User: The target is a bacterial type II toxin-antitoxin system RelE/ParE family toxin.

Target sequence: MSYRAEYTPLFGSNLIRYAGLRGRIFRRVKRVLENPYHNTERLGHEPGQANLRGCRSARIDRNFRLVFVICEECRAVPECEYCFCEGLPDQTVVFLTVGTHERAYALRESEAEYDQ

Starting nanobody, numbered sequentially along the chain: QVQLVESGGGLVQPGGSLRLSCAASGFTFSDYNMNWYRQVPGQGLEWVTSIAVSGGTQYADSVKGRFTVSRDNPKSTVSLQMNSLKPEDTGVYYCMARRATITRIRHWGQGTQVTVSS

Reply: Every structure and binding effect here is predicted by computation, not measured.

User: In the binder's CDR3, T101 only grazes target F84. Would T101W hurt how it sticks?

Reply: No, it's predicted to help. W101 rests against target T8, P9, F84 and V94, probably covering surface that threonine cannot reach. The pose shifts: binder R104 gains a salt bridge to target E81, while binder I102 leaves target L10, F84 and L96. This variant becomes the parent sequence.

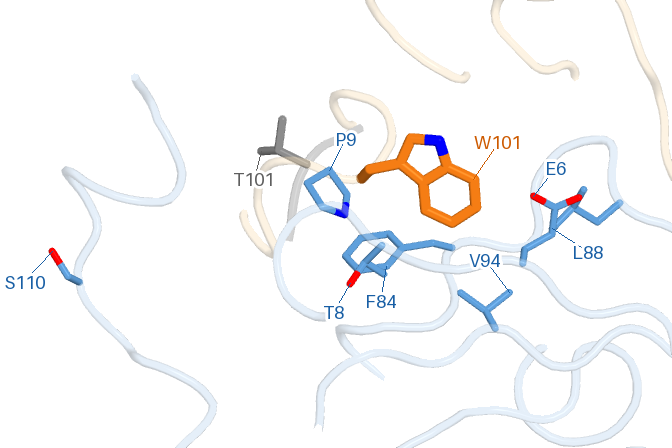
T101W near target T8, P9, F84 and V94, with the old side chain gray, the new one orange and target residues blue. These views use one predicted model apiece and draw its polar contacts as dashes; the discussion ignores those that don't recur across predictions.

User: In CDR3, R98 salt-bridges target E86, touches F84 and hydrogen-bonds to the E81 and C83 backbone. Binder R106 bonds to the target's P78 backbone. Rate R98L/R106T: helps, hurts, or neutral?

Reply: Hurts badly, in the prediction. No reliable binding pose emerges. Losing the arginines' polar contacts is the likely cause, though this variant cannot separate the mutations.

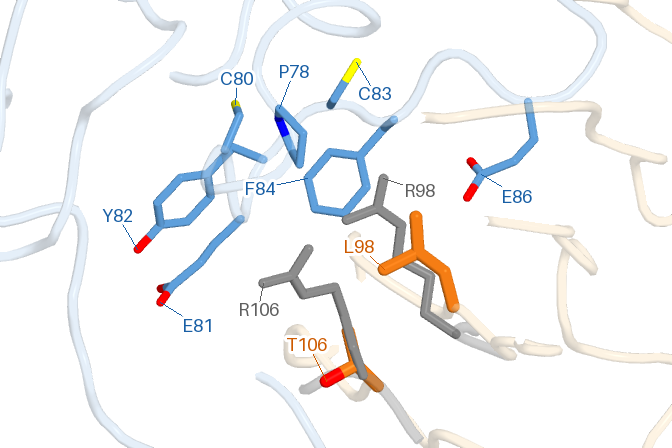
R98L/R106T overlaid on the parent pose, near target P78, E81, C83 and E86.

User: A52 in CDR2 lies against target E86. What's the binding verdict on A52Y?

Reply: Unfavorable: much weaker predicted binding, with no convincing pose. Tyrosine may be too bulky so close to E86.

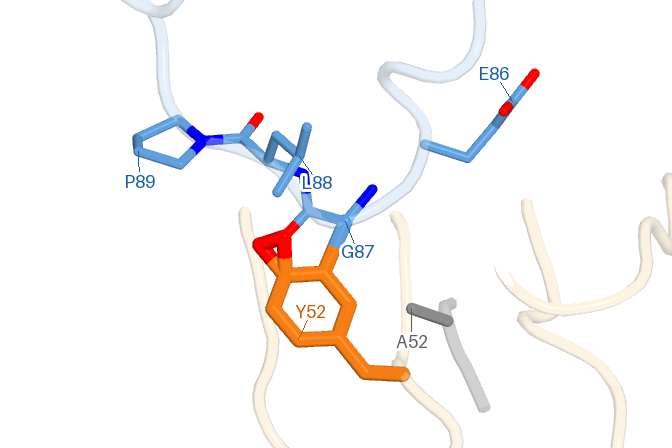
A52Y near target E86, G87, L88 and P89.

User: N35 in CDR1 hydrogen-bonds to target E86. Explain what N35D does to binding.

Reply: It is expected to impair binding severely, and the binder's placement becomes uncertain. Aspartate probably fails by replacing a hydrogen-bond donor with a negative charge beside the glutamate.

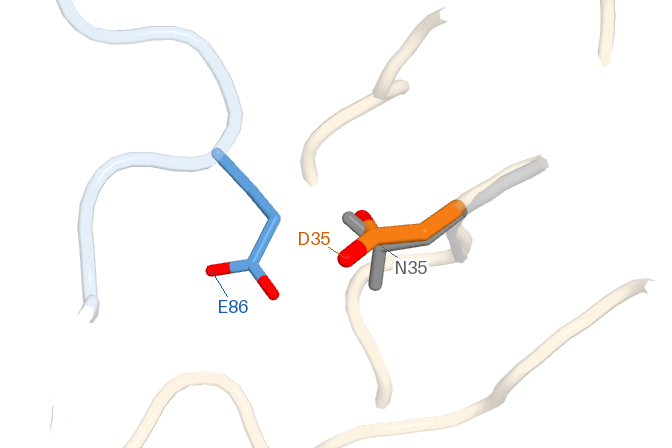
N35D overlaid on the parent pose, beside target E86.

User: N33 in CDR1 also hydrogen-bonds to target E86. Would N33S hurt?

Reply: Yes, it's predicted to hurt. S33 still touches E86 but loses the hydrogen bond, and binder N35 loses its hold on E86 too. Serine is probably too short to maintain this network.

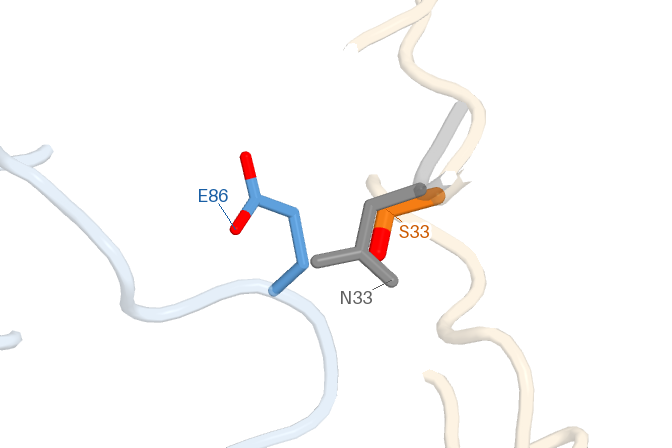
N33S beside target E86.

User: G56 in CDR2 just brushes target G87. How does G56A rate?

Reply: It helps, by the prediction. A56 sits against G87, where the added methyl plausibly fills a small gap. The parent sequence now carries T101W/G56A.

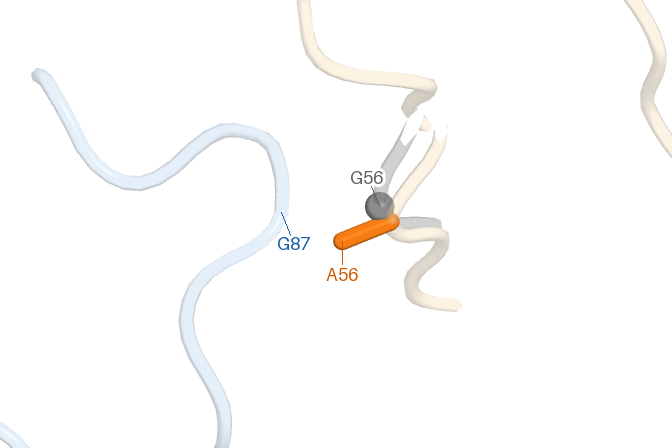
G56A beside target G87.

User: Binder W101 now contacts target E6, T8, P9, F84 and V94. What's the verdict on W101R?

Reply: Indifferent: no real change in predicted binding. R101 reaches target D115 and Q116 instead. Other contacts rearrange: for example, binder Y37 bonds to the target's R75 backbone, while binder R98 leaves target F84. Gains and losses may cancel, and the parent sequence keeps W101.

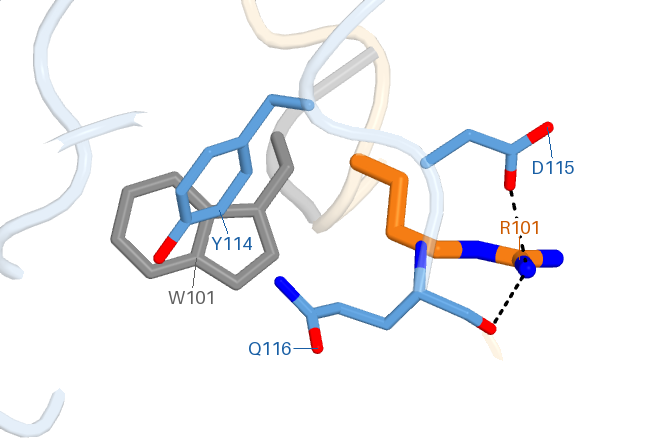
W101R near target Y114, D115 and Q116, with the parent overlaid on the new pose.

User: Binder A52 now lightly touches target E86 and G87, while binder R98 holds target E81, C83, F84 and E86. What does A52G/R98D do?

Reply: It sharply impairs modelled binding, leaving no dependable pose. Reversing the charge next to E86 is the likely problem, and the effect of A52G alone is unknown.

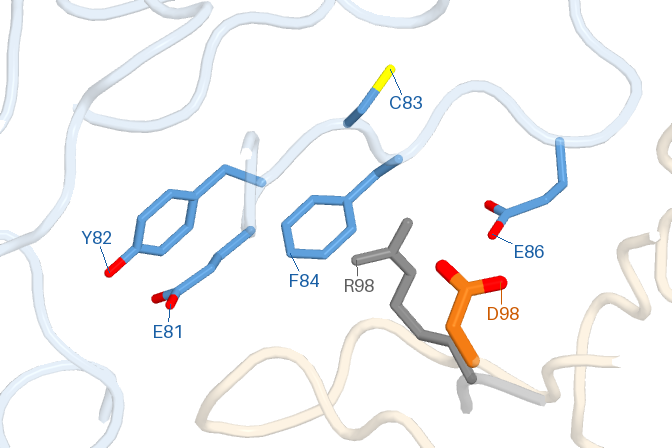
R98D overlaid on the parent pose, near target E81, C83, F84 and E86.

User: R99 in CDR3 has no lasting contact with the target. Would R99N hurt?

Reply: No, the prediction shows no real effect. N99 makes no stable contact either, which probably explains the tolerance, although contacts shift elsewhere. The parent sequence keeps R99.

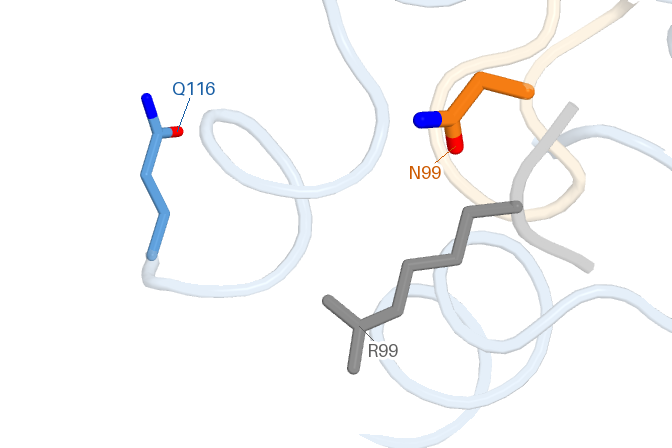
R99N with target Q116.

User: Binder R98 pairs with target E86 and bonds to the nearby backbone. Rate R98I.

Reply: Hurts greatly, as computed, with no trustworthy pose. Isoleucine can supply neither the salt bridge nor side-chain hydrogen bonds, which suggests that hydrophobic bulk is no substitute here.

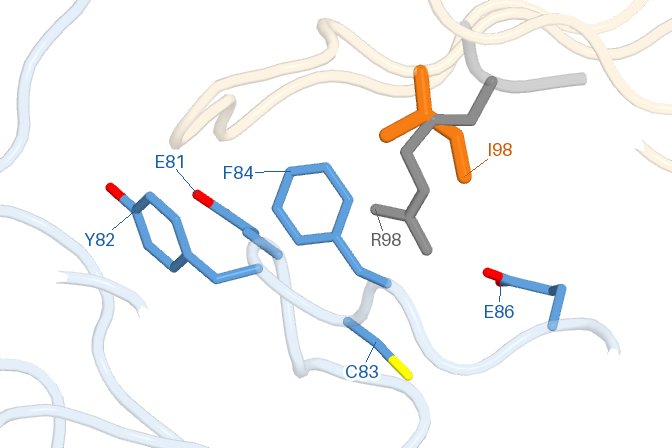
R98I near target E81, C83, F84 and E86.

User: Binder N33 touches and hydrogen-bonds to target E86. What's the verdict on N33F?

Reply: Unfavorable: far weaker binding is expected, and no clear pose forms. Phenylalanine cannot donate the hydrogen bond and may crowd the site. Together with N33S, this points to a need for asparagine's size and polarity.

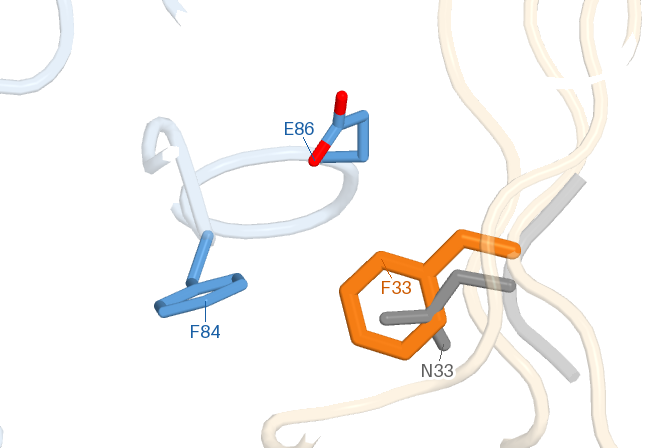
N33F near target F84 and E86.

User: Binder R98 engages target E86, F84 and the E81 and C83 backbone. Explain what R98K does.

Reply: It strongly impairs predicted binding. K98 keeps the E86 salt bridge and the C83 bond but loses E81 and F84. Charge alone seems insufficient, probably because arginine's broad, flat guanidinium group can reach several partners at once.

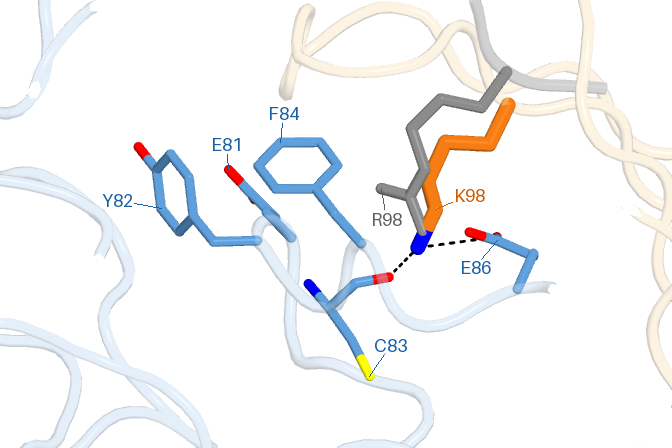
R98K near target E81, C83, F84 and E86.

User: S50 in CDR2 sits against target E86, while binder R99 has no consistent partner. Would S50Q/R99Y hurt?

Reply: Yes, it's predicted to hurt a lot, and the pose is unresolved. Glutamine may crowd E86, but the tyrosine could also contribute.

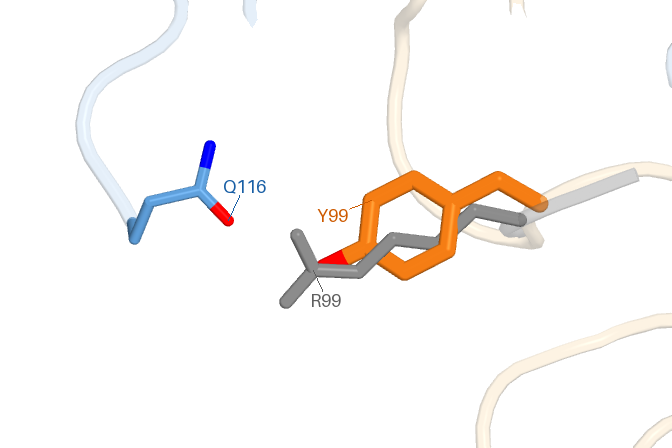
R99Y overlaid on the parent pose, with target Q116.

User: Binder W101 covers the target patch around P9, F84 and V94. How does the reversion W101T rate?

Reply: It hurts predicted binding. T101 merely skims F84, supporting the idea that this position needs a long reach.

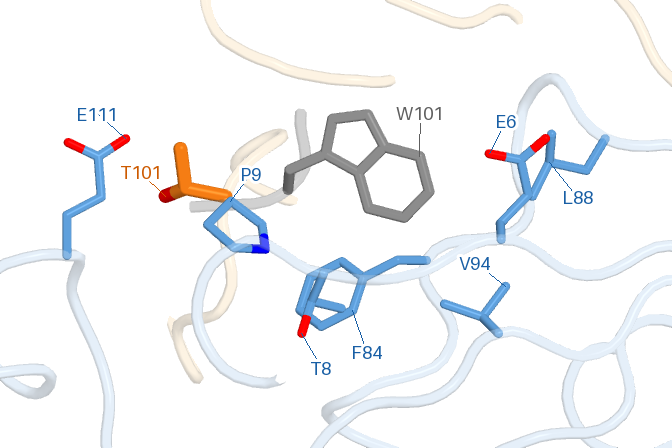
W101T near target E6, T8, P9, F84 and V94.

User: Binder R98 spans target E86 and the E81 and C83 backbone. What's the verdict on R98N?

Reply: Unfavorable: much weaker computed binding, without a credible pose. Asparagine can donate hydrogen bonds, but it is uncharged and probably too short.

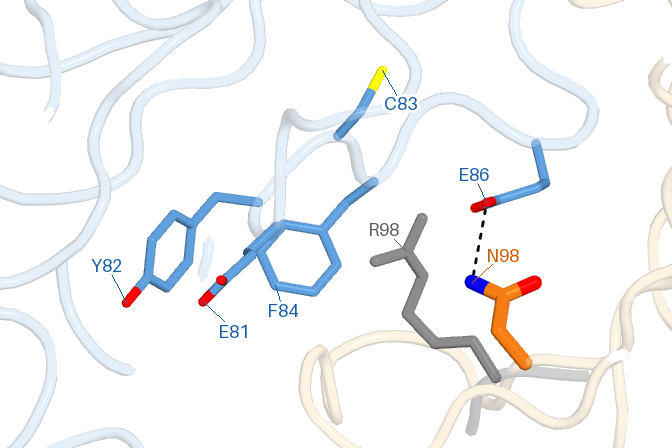
R98N near target E81, C83, F84 and E86.

User: Q58 in CDR2 touches target L88 and bonds to its backbone, while binder W101 covers the target's F84 patch. What does Q58W/W101H do?

Reply: It is predicted to impair binding heavily, with no settled pose. Either losing the backbone bond or shrinking the ring at 101 could matter, and this variant alone cannot tell which.

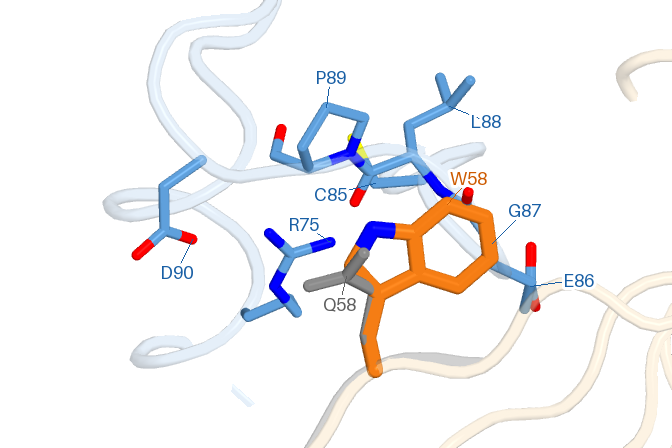
Q58W overlaid on the parent pose, near target G87, L88, P89 and D90.

User: Would Q58W alone hurt, changing just that partner of target L88?

Reply: Yes, it's predicted to hurt badly, again with no reliable pose. Q58W is therefore damaging even without W101H, perhaps because the large ring fits poorly and cannot reproduce glutamine's bond.

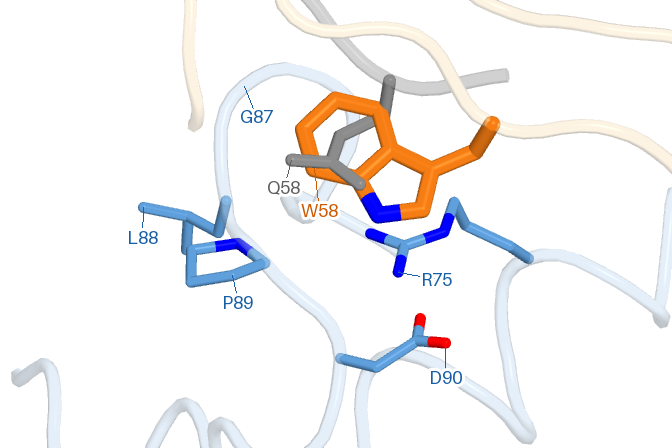
Q58W near target R75, G87, L88, P89 and D90.

User: In CDR3, A100 has no regular target contact, while R104 touches target Y82 and salt-bridges E81. Rate A100P/R104P.

Reply: Helps, according to the prediction. P100 grazes target F84, and P104 lies against target E81 without the salt bridge. Binder R98 adds a bond to the target's C80 backbone and closer contact with C83. The prolines may stiffen CDR3 in a suitable shape, though neither can be credited alone. Both join the parent sequence.

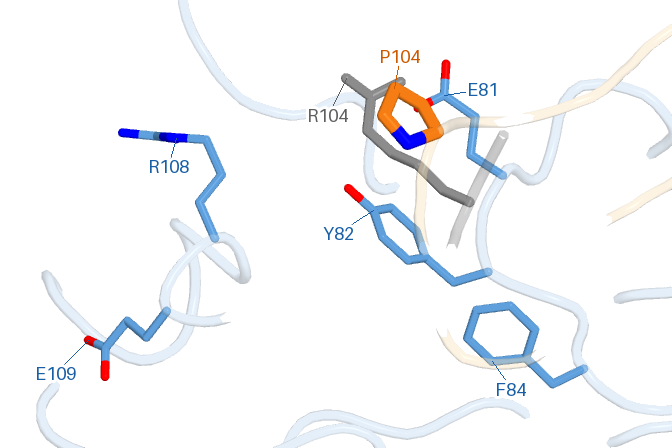
R104P near target E81, Y82 and F84.

User: Which design is best overall?

Reply: The G56A/A100P/T101W/R104P variant, which has a confidently modelled interface and is predicted to bind far better than the start.

Its sequence: QVQLVESGGGLVQPGGSLRLSCAASGFTFSDYNMNWYRQVPGQGLEWVTSIAVSGATQYADSVKGRFTVSRDNPKSTVSLQMNSLKPEDTGVYYCMARRPWITPIRHWGQGTQVTVSS

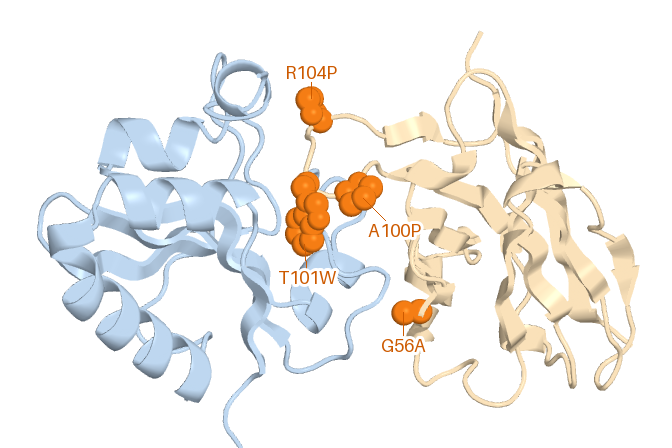
The whole final complex, with the target pale blue, the binder pale orange and side chains that differ from the start as orange spheres.

User: What does this target want from a binder?

Reply: The predictions favor a precise grip on the target loop from P78 to L88, centered on E86. Binder R98 supplies positive charge and backbone hydrogen bonds, and even lysine falls far short. Binder N33 and N35 donate hydrogen bonds to E86, with small S50 and A52 nearby.

Around that core, they favor a large side chain at binder position 101: tryptophan against target T8, P9, F84 and V94, or arginine, which does about as well through other contacts. They also favor binder A56 against target G87, binder Q58 against target L88, and prolines together at CDR3 positions 100 and 104. Framework Y37, L45 and W47 cover target P78 and R75, while binder T103 and R106 line the target loop. Binder position 99 tolerates asparagine.

The predictions argue against replacing binder R98 or N33, putting negative charge or bulky rings beside target E86, and using tryptophan at binder position 58 or threonine at 101.